The target is an alcohol dehydrogenase catalytic domain-containing protein from Streptomyces mirabilis, possibly just one domain of it. The binding site is a largely hydrophobic patch of helices and loops, with charged residues alongside. The binder is a 122-residue nanobody.

Target sequence: MFSGKAWRVERFGTPREAVRLQDMTWEEPKPGQVLIRVRTAGTGFPDLLRATGRFPLLGDPPFGLGEEATGEVVAVPPGSRFAPGDRATRITGFLEGWGGYAQYTYLREVSAVRARPRP

Starting nanobody: QVQLVESGGGSVQAGGSLRLSCAASGSVTSDTPFGWYRQAPGKQRELVAAIYSDDSTGYADFVKGRFTISRDNAKNTVYLQMNSLKPEDTAVYYCKAVNPYRRTSSGYESYWGQGTQVTVSS

The two are predicted to dock like this:
Amino acid sequence: MFSGKAWRVERFGTPREAVRLQDMTWEEPKPGQVLIRVRTAGTGFPDLLRATGRFPLLGDPPFGLGEEATGEVVAVPPGSRFAPGDRATRITGFLEGWGGYAQYTYLREVSAVRARPRP
Amino acid sequence: QVQLVESGGGSVQAGGSLRLSCAASGSVTSDTPFGWYRQAPGKQRELVAAIYSDDSTGYADFVKGRFTISRDNAKNTVYLQMNSLKPEDTAVYYCKAVNPYRRTSSGYESYWGQGTQVTVSS
Repeated sequence: MFSGKAWRVERFGTPREAVRLQDMTWEEPKPGQVLIRVRTAGTGFPDLLRATGRFPLLGDPPFGLGEEATGEVVAVPPGSRFAPGDRATRITGFLEGWGGYAQYTYLREVSAVRARPRP
Repeated sequence: QVQLVESGGGSVQAGGSLRLSCAASGSVTSDTPFGWYRQAPGKQRELVAAIYSDDSTGYADFVKGRFTISRDNAKNTVYLQMNSLKPEDTAVYYCKAVNPYRRTSSGYESYWGQGTQVTVSS
């Protein structure tokens, strides 16, 4: 279990009103998740619009923001193709409420790739 | 390249029930979130019910437990069971699907059906 901070939406509103920094915990990853310590997060125009409720089919609050992230793998489920210490990138579990604007997040394993191989 | 075809609309008296179906074809998966929207004449289209990627559901406040959204992934079909219908439920009902993994300049790739008319008479 890991603890840290994350930017989250508790209810829809203007981005200034809706997006708050919160304390979070990250438990052991379930199948299909790769838990990373975030190094960088991708920004996208839809992140701000989602906070306003523009895309309600992506889920109701609460949810985290940041649909892409890169970082160091810290935990994986049994049988994962990743291991702790790997660098991994691509799509977060944002549909399950996990965003990359956070100290930790879960990547969606089916989309995840190892970042930049060592020379 | 997703096509949605709604069916099940029609006329019913207040207090009655209807079941809408949205048959999806093309690039849909079990991750594809769906929603039912409605639009009465001269009004904006509004969300009625959603079924999310994890099969959890959400409902507009005016539903008040009267409607139930569900999906059958084997048939690529989403349903809206509408009970205790009221005249104010009269509208064209639209099915919407979203591909949350395909971004556009305005949001996410999304698809609408042509709609099915629901008319509730008092």

Numbering is sequential along each chain, not by an antibody scheme. All structures and binding effects here are computed from a model of the interface, not measured.

At the start, the nanobody's P33, Y52, K96 and V98 surround target L57. In CDR3, P100 and Y101 rest on target F94 and L95, while R103 and Y108 reach target E67. Each mutant is built on the best design so far, called the baseline.

## Mutant 1: F34R

F34R raises predicted affinity and becomes the baseline. This CDR1 position only grazes target L57 with either side chain, but binder Y37 now meets L57 and binder V98 meets target L58. The benefit may be indirect, coming from how the neighbors settle.

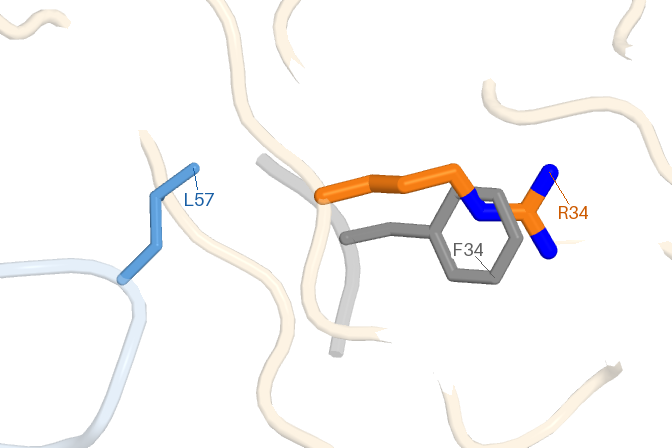
F34R beside target L57, with the old side chain gray, the new one orange and the target blue. Dashes in these pictures mark polar contacts in a single prediction; the discussion ignores those that don't recur across predictions.

## Mutant 2: P33R, A50P, Y101F

Together, P33R, A50P and Y101F are expected to hurt badly. The model finds no reliable pose. In the baseline, P33 lies against target L57, A50 brushes it, and Y101 covers target I91, F94, L95 and R108. No single mutation can be blamed yet.

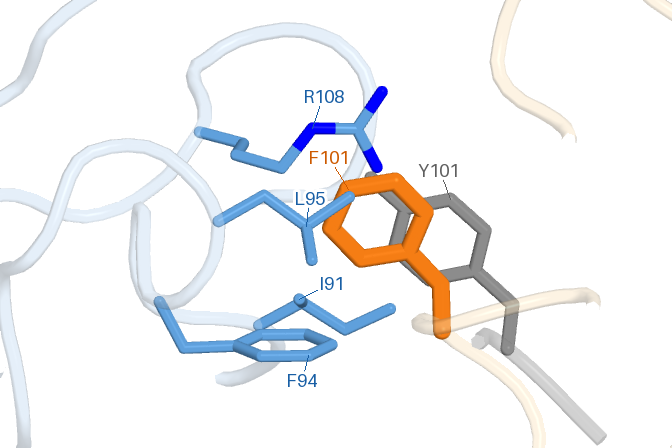
Y101F overlaid on the baseline pose, with target I91, F94, L95 and R108.

## Mutant 3: Y52L, G107P, Y108R

Predicted affinity is far lower with Y52L, G107P and Y108R, and the pose becomes uncertain. CDR2 loses the ring lying along target L57, L58 and G59, and CDR3 loses the one against target P46, F55 and L58. Proline may also restrict a backbone that glycine left flexible.

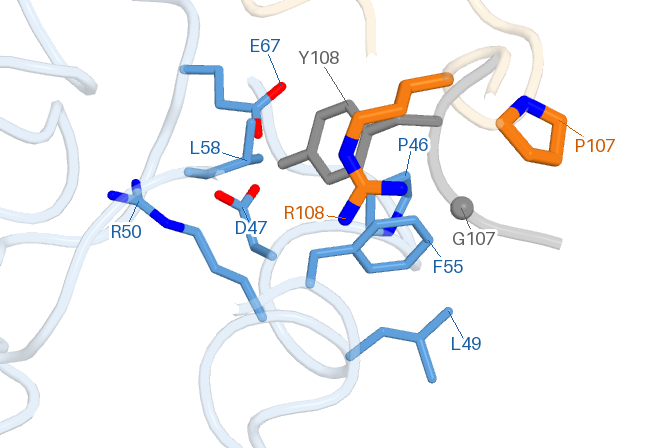
Y108R and G107P overlaid on the baseline pose, near target P46, F55, L58 and E67.

## Mutant 4: Y101I, R103T, S110L

The CDR3 trio Y101I, R103T and S110L sharply lowers predicted affinity. No dependable pose remains. Threonine cannot replace R103's salt bridges to target E67 and E68, and isoleucine lacks Y101's flat face, though either loss is only a possible cause.

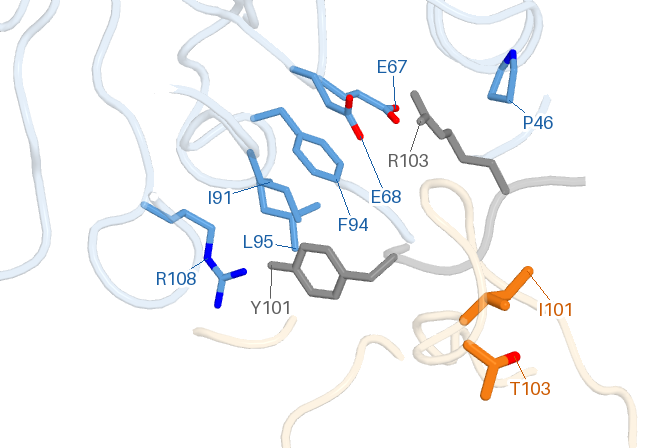
Y101I and R103T overlaid on the baseline pose, near target E67, E68, F94 and L95.

## Mutant 5: Y101F, S106R, Y108W

Y101F, S106R and Y108W are expected to hurt greatly. The model cannot place this mutant with confidence. Tryptophan is bulkier than Y108 and lacks the hydroxyl that suits target E67, while arginine brings charge near target L49 and F55. Either could disturb the fit.

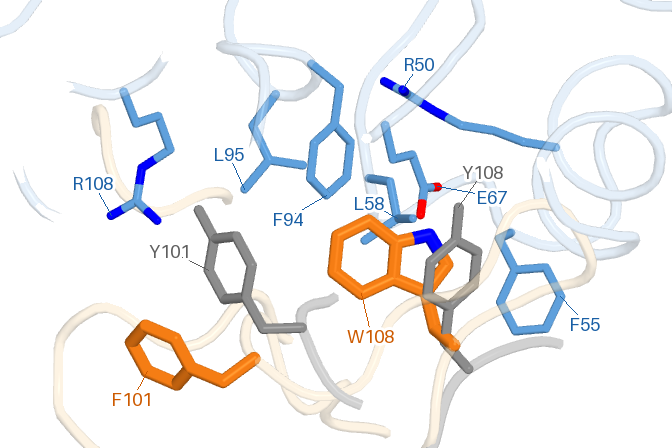
Y108W and Y101F overlaid on the baseline pose, near target F55, E67, F94 and L95.

## Mutant 6: P33R

With P33R alone, predicted affinity is much lower. There is no trustworthy pose to inspect. In this background, trading the compact proline on target L57 for a long, flexible side chain is enough to unsettle the prediction.

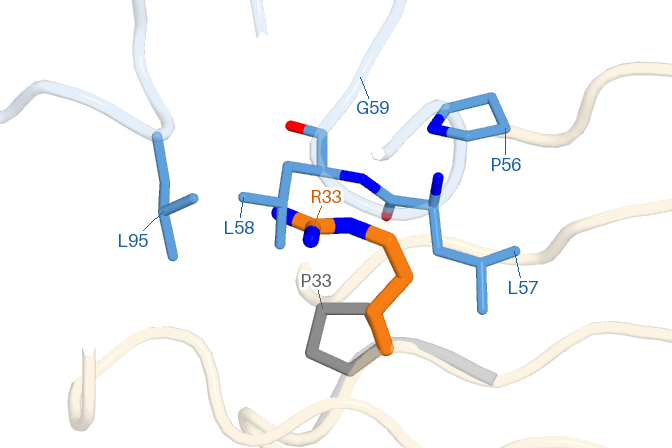
P33R overlaid on the baseline pose, near target L57, L58 and L95.

## Mutant 7: P33R, D54E, Y101F

Combining P33R, D54E and Y101F is expected to help, and all three join the baseline. R33 reaches beyond target L57 to L58 and L95, plausibly using the hydrocarbon stretch of its side chain. F101 keeps the tyrosine's partners. Binder D31 regains a starting salt bridge to target R108, and binder Y52 now presses against target D60.

E54, like D54, has no lasting contact with the target. The contacts do not explain why R33 is accommodated only now.

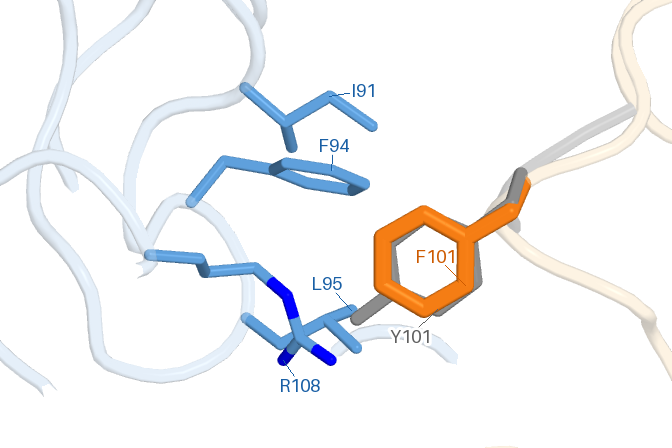
Y101F among target I91, F94, L95 and R108.

## Mutant 8: S110M

S110M lowers predicted affinity. Methionine sits against target F55, which serine only brushed, so the added contact does not explain the result. More packing is not automatically better.

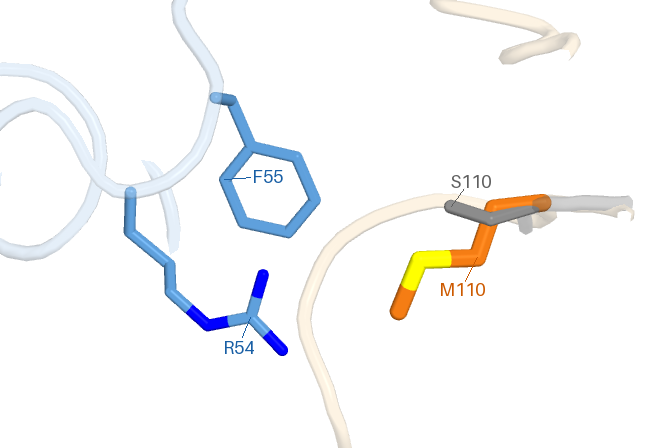
S110M beside target R54 and F55.

## Mutant 9: R34K

Predicted affinity is essentially unchanged by R34K, and the baseline keeps arginine. Both residues just skim target L57, although binder V98 picks up target F55. Either long, positive side chain seems acceptable here.

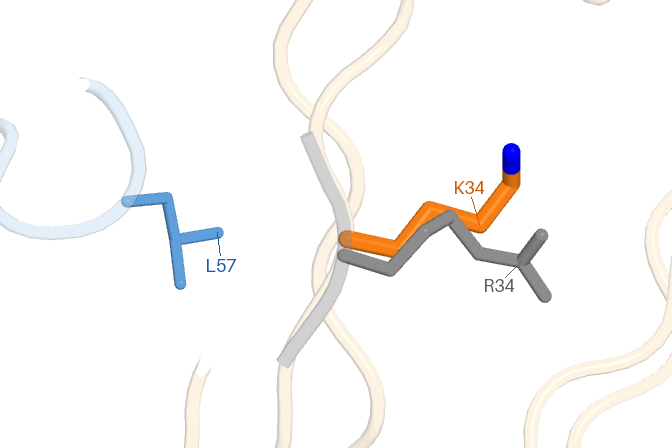
R34K near target L57.

## Mutant 10: G35R, P100L, Y108D

G35R, P100L and Y108D bring a steep fall in predicted affinity. The pose is unresolved. Arginine may crowd target L57, leucine gives up proline's rigidity against target F94 and L95, and aspartate puts negative charge near target E67.

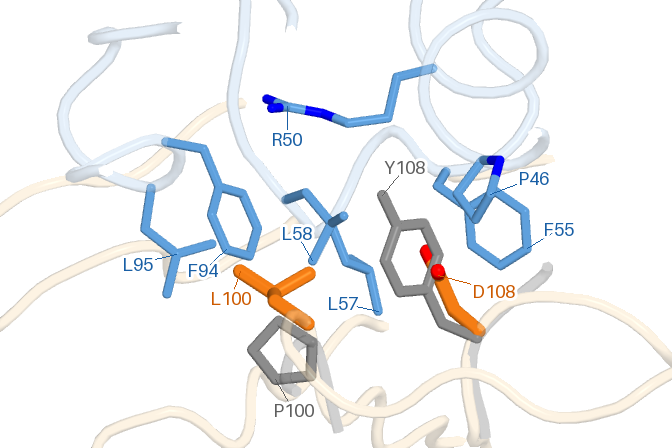
Y108D and P100L overlaid on the baseline pose, near target F55, L58, F94 and L95.

## Mutant 11: R33P

Reverting with R33P is expected to hurt a great deal. Proline keeps target L57 but cannot reach L58 or L95, and binder D31 loses its salt bridge to target R108. This isolates R33 as valuable alongside E54 and F101, despite its poor showing without them.

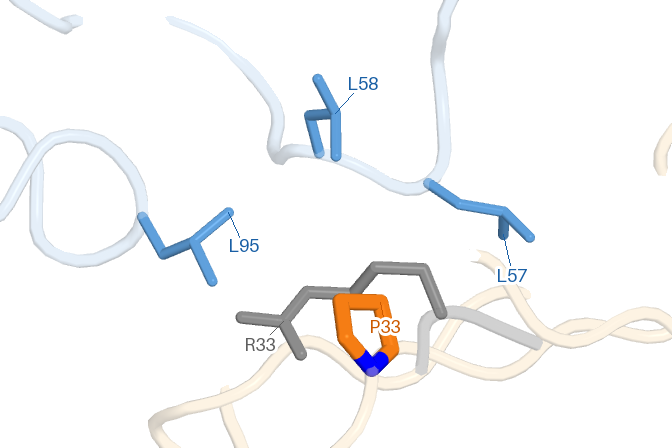
R33P with target L57, L58 and L95.

## Mutant 12: Y52E, F101N, Y108F

For Y52E, F101N and Y108F, predicted affinity is far lower. No convincing pose emerges. Polar side chains replace rings on hydrophobic surfaces at 52 and 101, and E52 could repel target D60, to which Y52 hydrogen bonds. Position 108 also loses its hydroxyl.

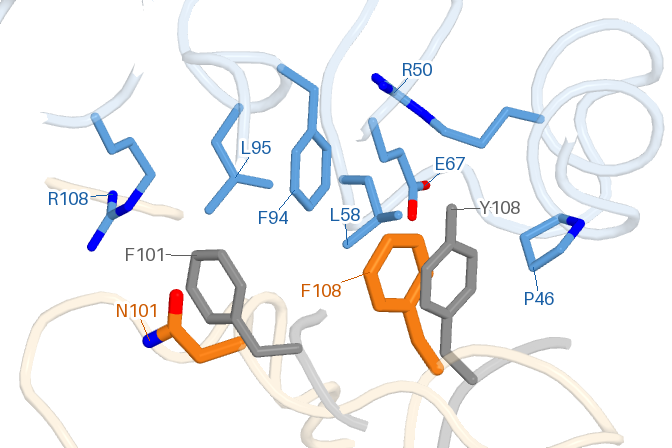
Y108F and F101N overlaid on the baseline pose, near target L58, E67, F94 and L95.

## Mutant 13: Y108F

On its own, Y108F is expected to hurt. The ring still lies against target P46, F55, L58 and E67, but the hydrogen bond to E67 and the contact with target R50 are gone. The hydroxyl appears to matter, though its loss alone does not match mutant 12's drop.

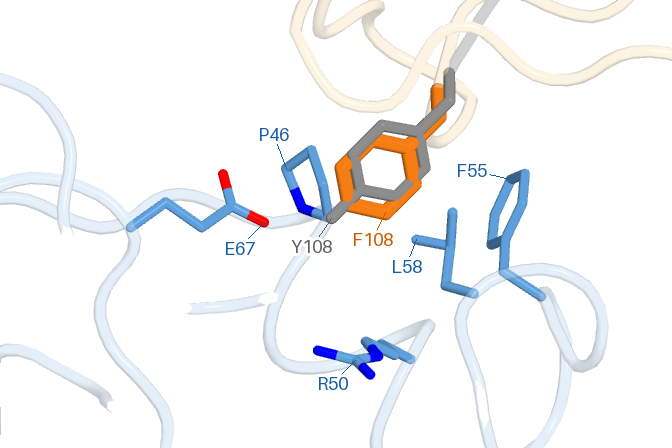
Y108F among target P46, R50, F55, L58 and E67.

## Mutant 14: S106M, G107Y, Y108G

S106M, G107Y and Y108G leave predicted affinity much lower. The model cannot settle on a pose. Position 108 loses both ring and hydroxyl, and extra bulk at 106 and 107, near target L49 and F55, apparently does not compensate.

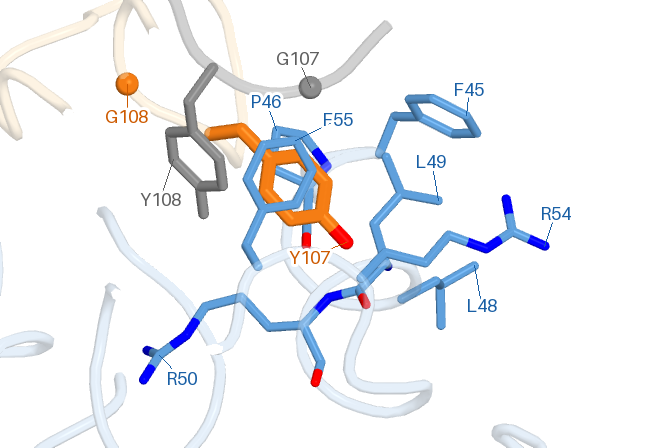
G107Y and Y108G overlaid on the baseline pose, near target P46, L49, R50 and F55.

## Mutant 15: A50P

Predicted affinity is higher with A50P, which enters the baseline. Proline fits against target L57 where CDR2's alanine hardly reached, and binder V98 gains target F55. That packing seems to outweigh Y52's lost contact and hydrogen bond with target D60.

This sequence differs from mutant 2 only by D54E. E54 therefore matters to the prediction, in a way its contacts do not reveal.

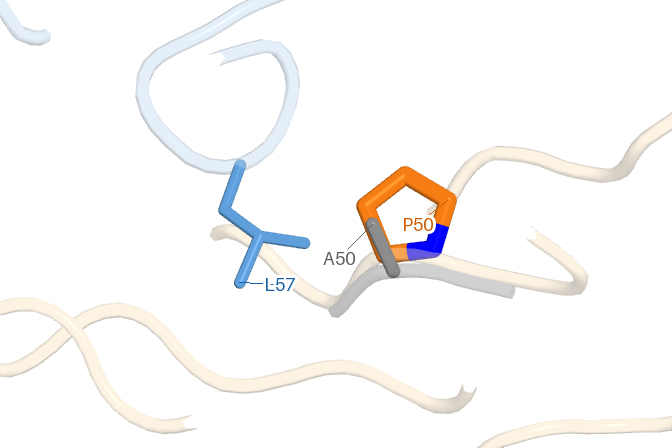
A50P beside target L57.

## Mutant 16: G35L

G35L is expected to hurt severely. It yields no credible pose. Glycine sits at the edge of target L57, and there may be no room for a large side chain, which would also fit G35R in mutant 10.

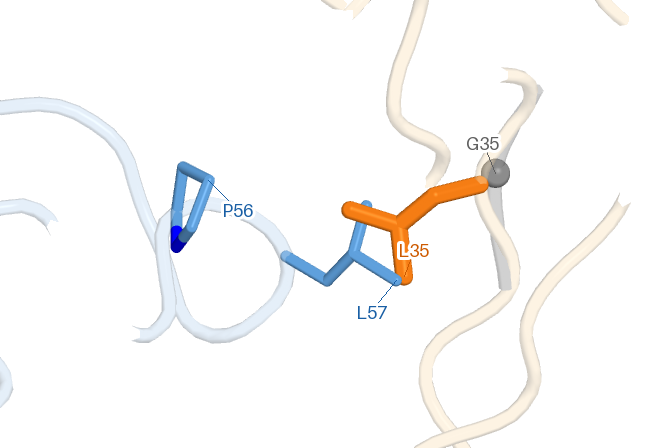
G35L overlaid on the baseline pose, near target P56 and L57.

## What this target wants

The best design is mutant 15, carrying P33R, F34R, A50P, D54E and Y101F. Its interface is modelled confidently, and its predicted affinity is far higher than the starting nanobody's.

Final nanobody: QVQLVESGGGSVQAGGSLRLSCAASGSVTSDTRRGWYRQAPGKQRELVAPIYSEDSTGYADFVKGRFTISRDNAKNTVYLQMNSLKPEDTAVYYCKAVNPFRRTSSGYESYWGQGTQVTVSS

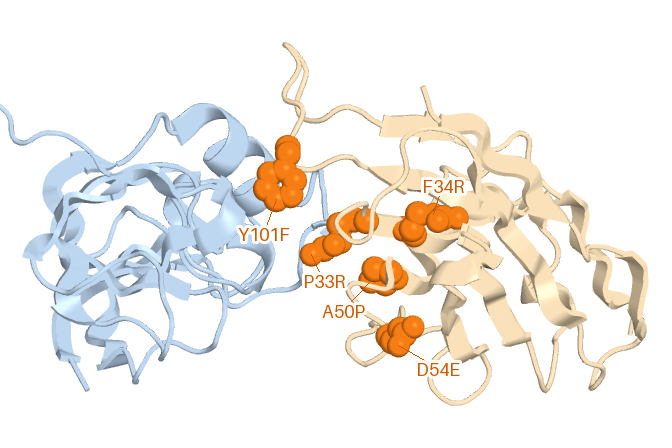
The final complex, with the target pale blue, the nanobody pale orange and the mutated side chains as orange spheres.

The predictions favor close packing around target L57 and L58, supplied by the binder's R33, Y37, P50, Y52, K96 and V98. Position 33 wants arginine's reach, but only in the right company, including E54. Position 50 prefers proline to alanine, and 34 takes arginine or lysine.

In CDR3, the favored design covers target F94 and L95 with P100 and an aromatic ring at 101. Tyrosine at 108 provides both a ring for target F55 and L58 and a hydroxyl for E67. Complementary charges complete the interface, pairing binder R103 with target E67 and E68, and binder D31 with target R108.

The predictions disfavor bulk at 35, methionine at 110 and losing the hydroxyl at 108. Giving up the rings at 52, 101 or 108, or the charge at 103, also looks risky, although those changes were tried only in combinations.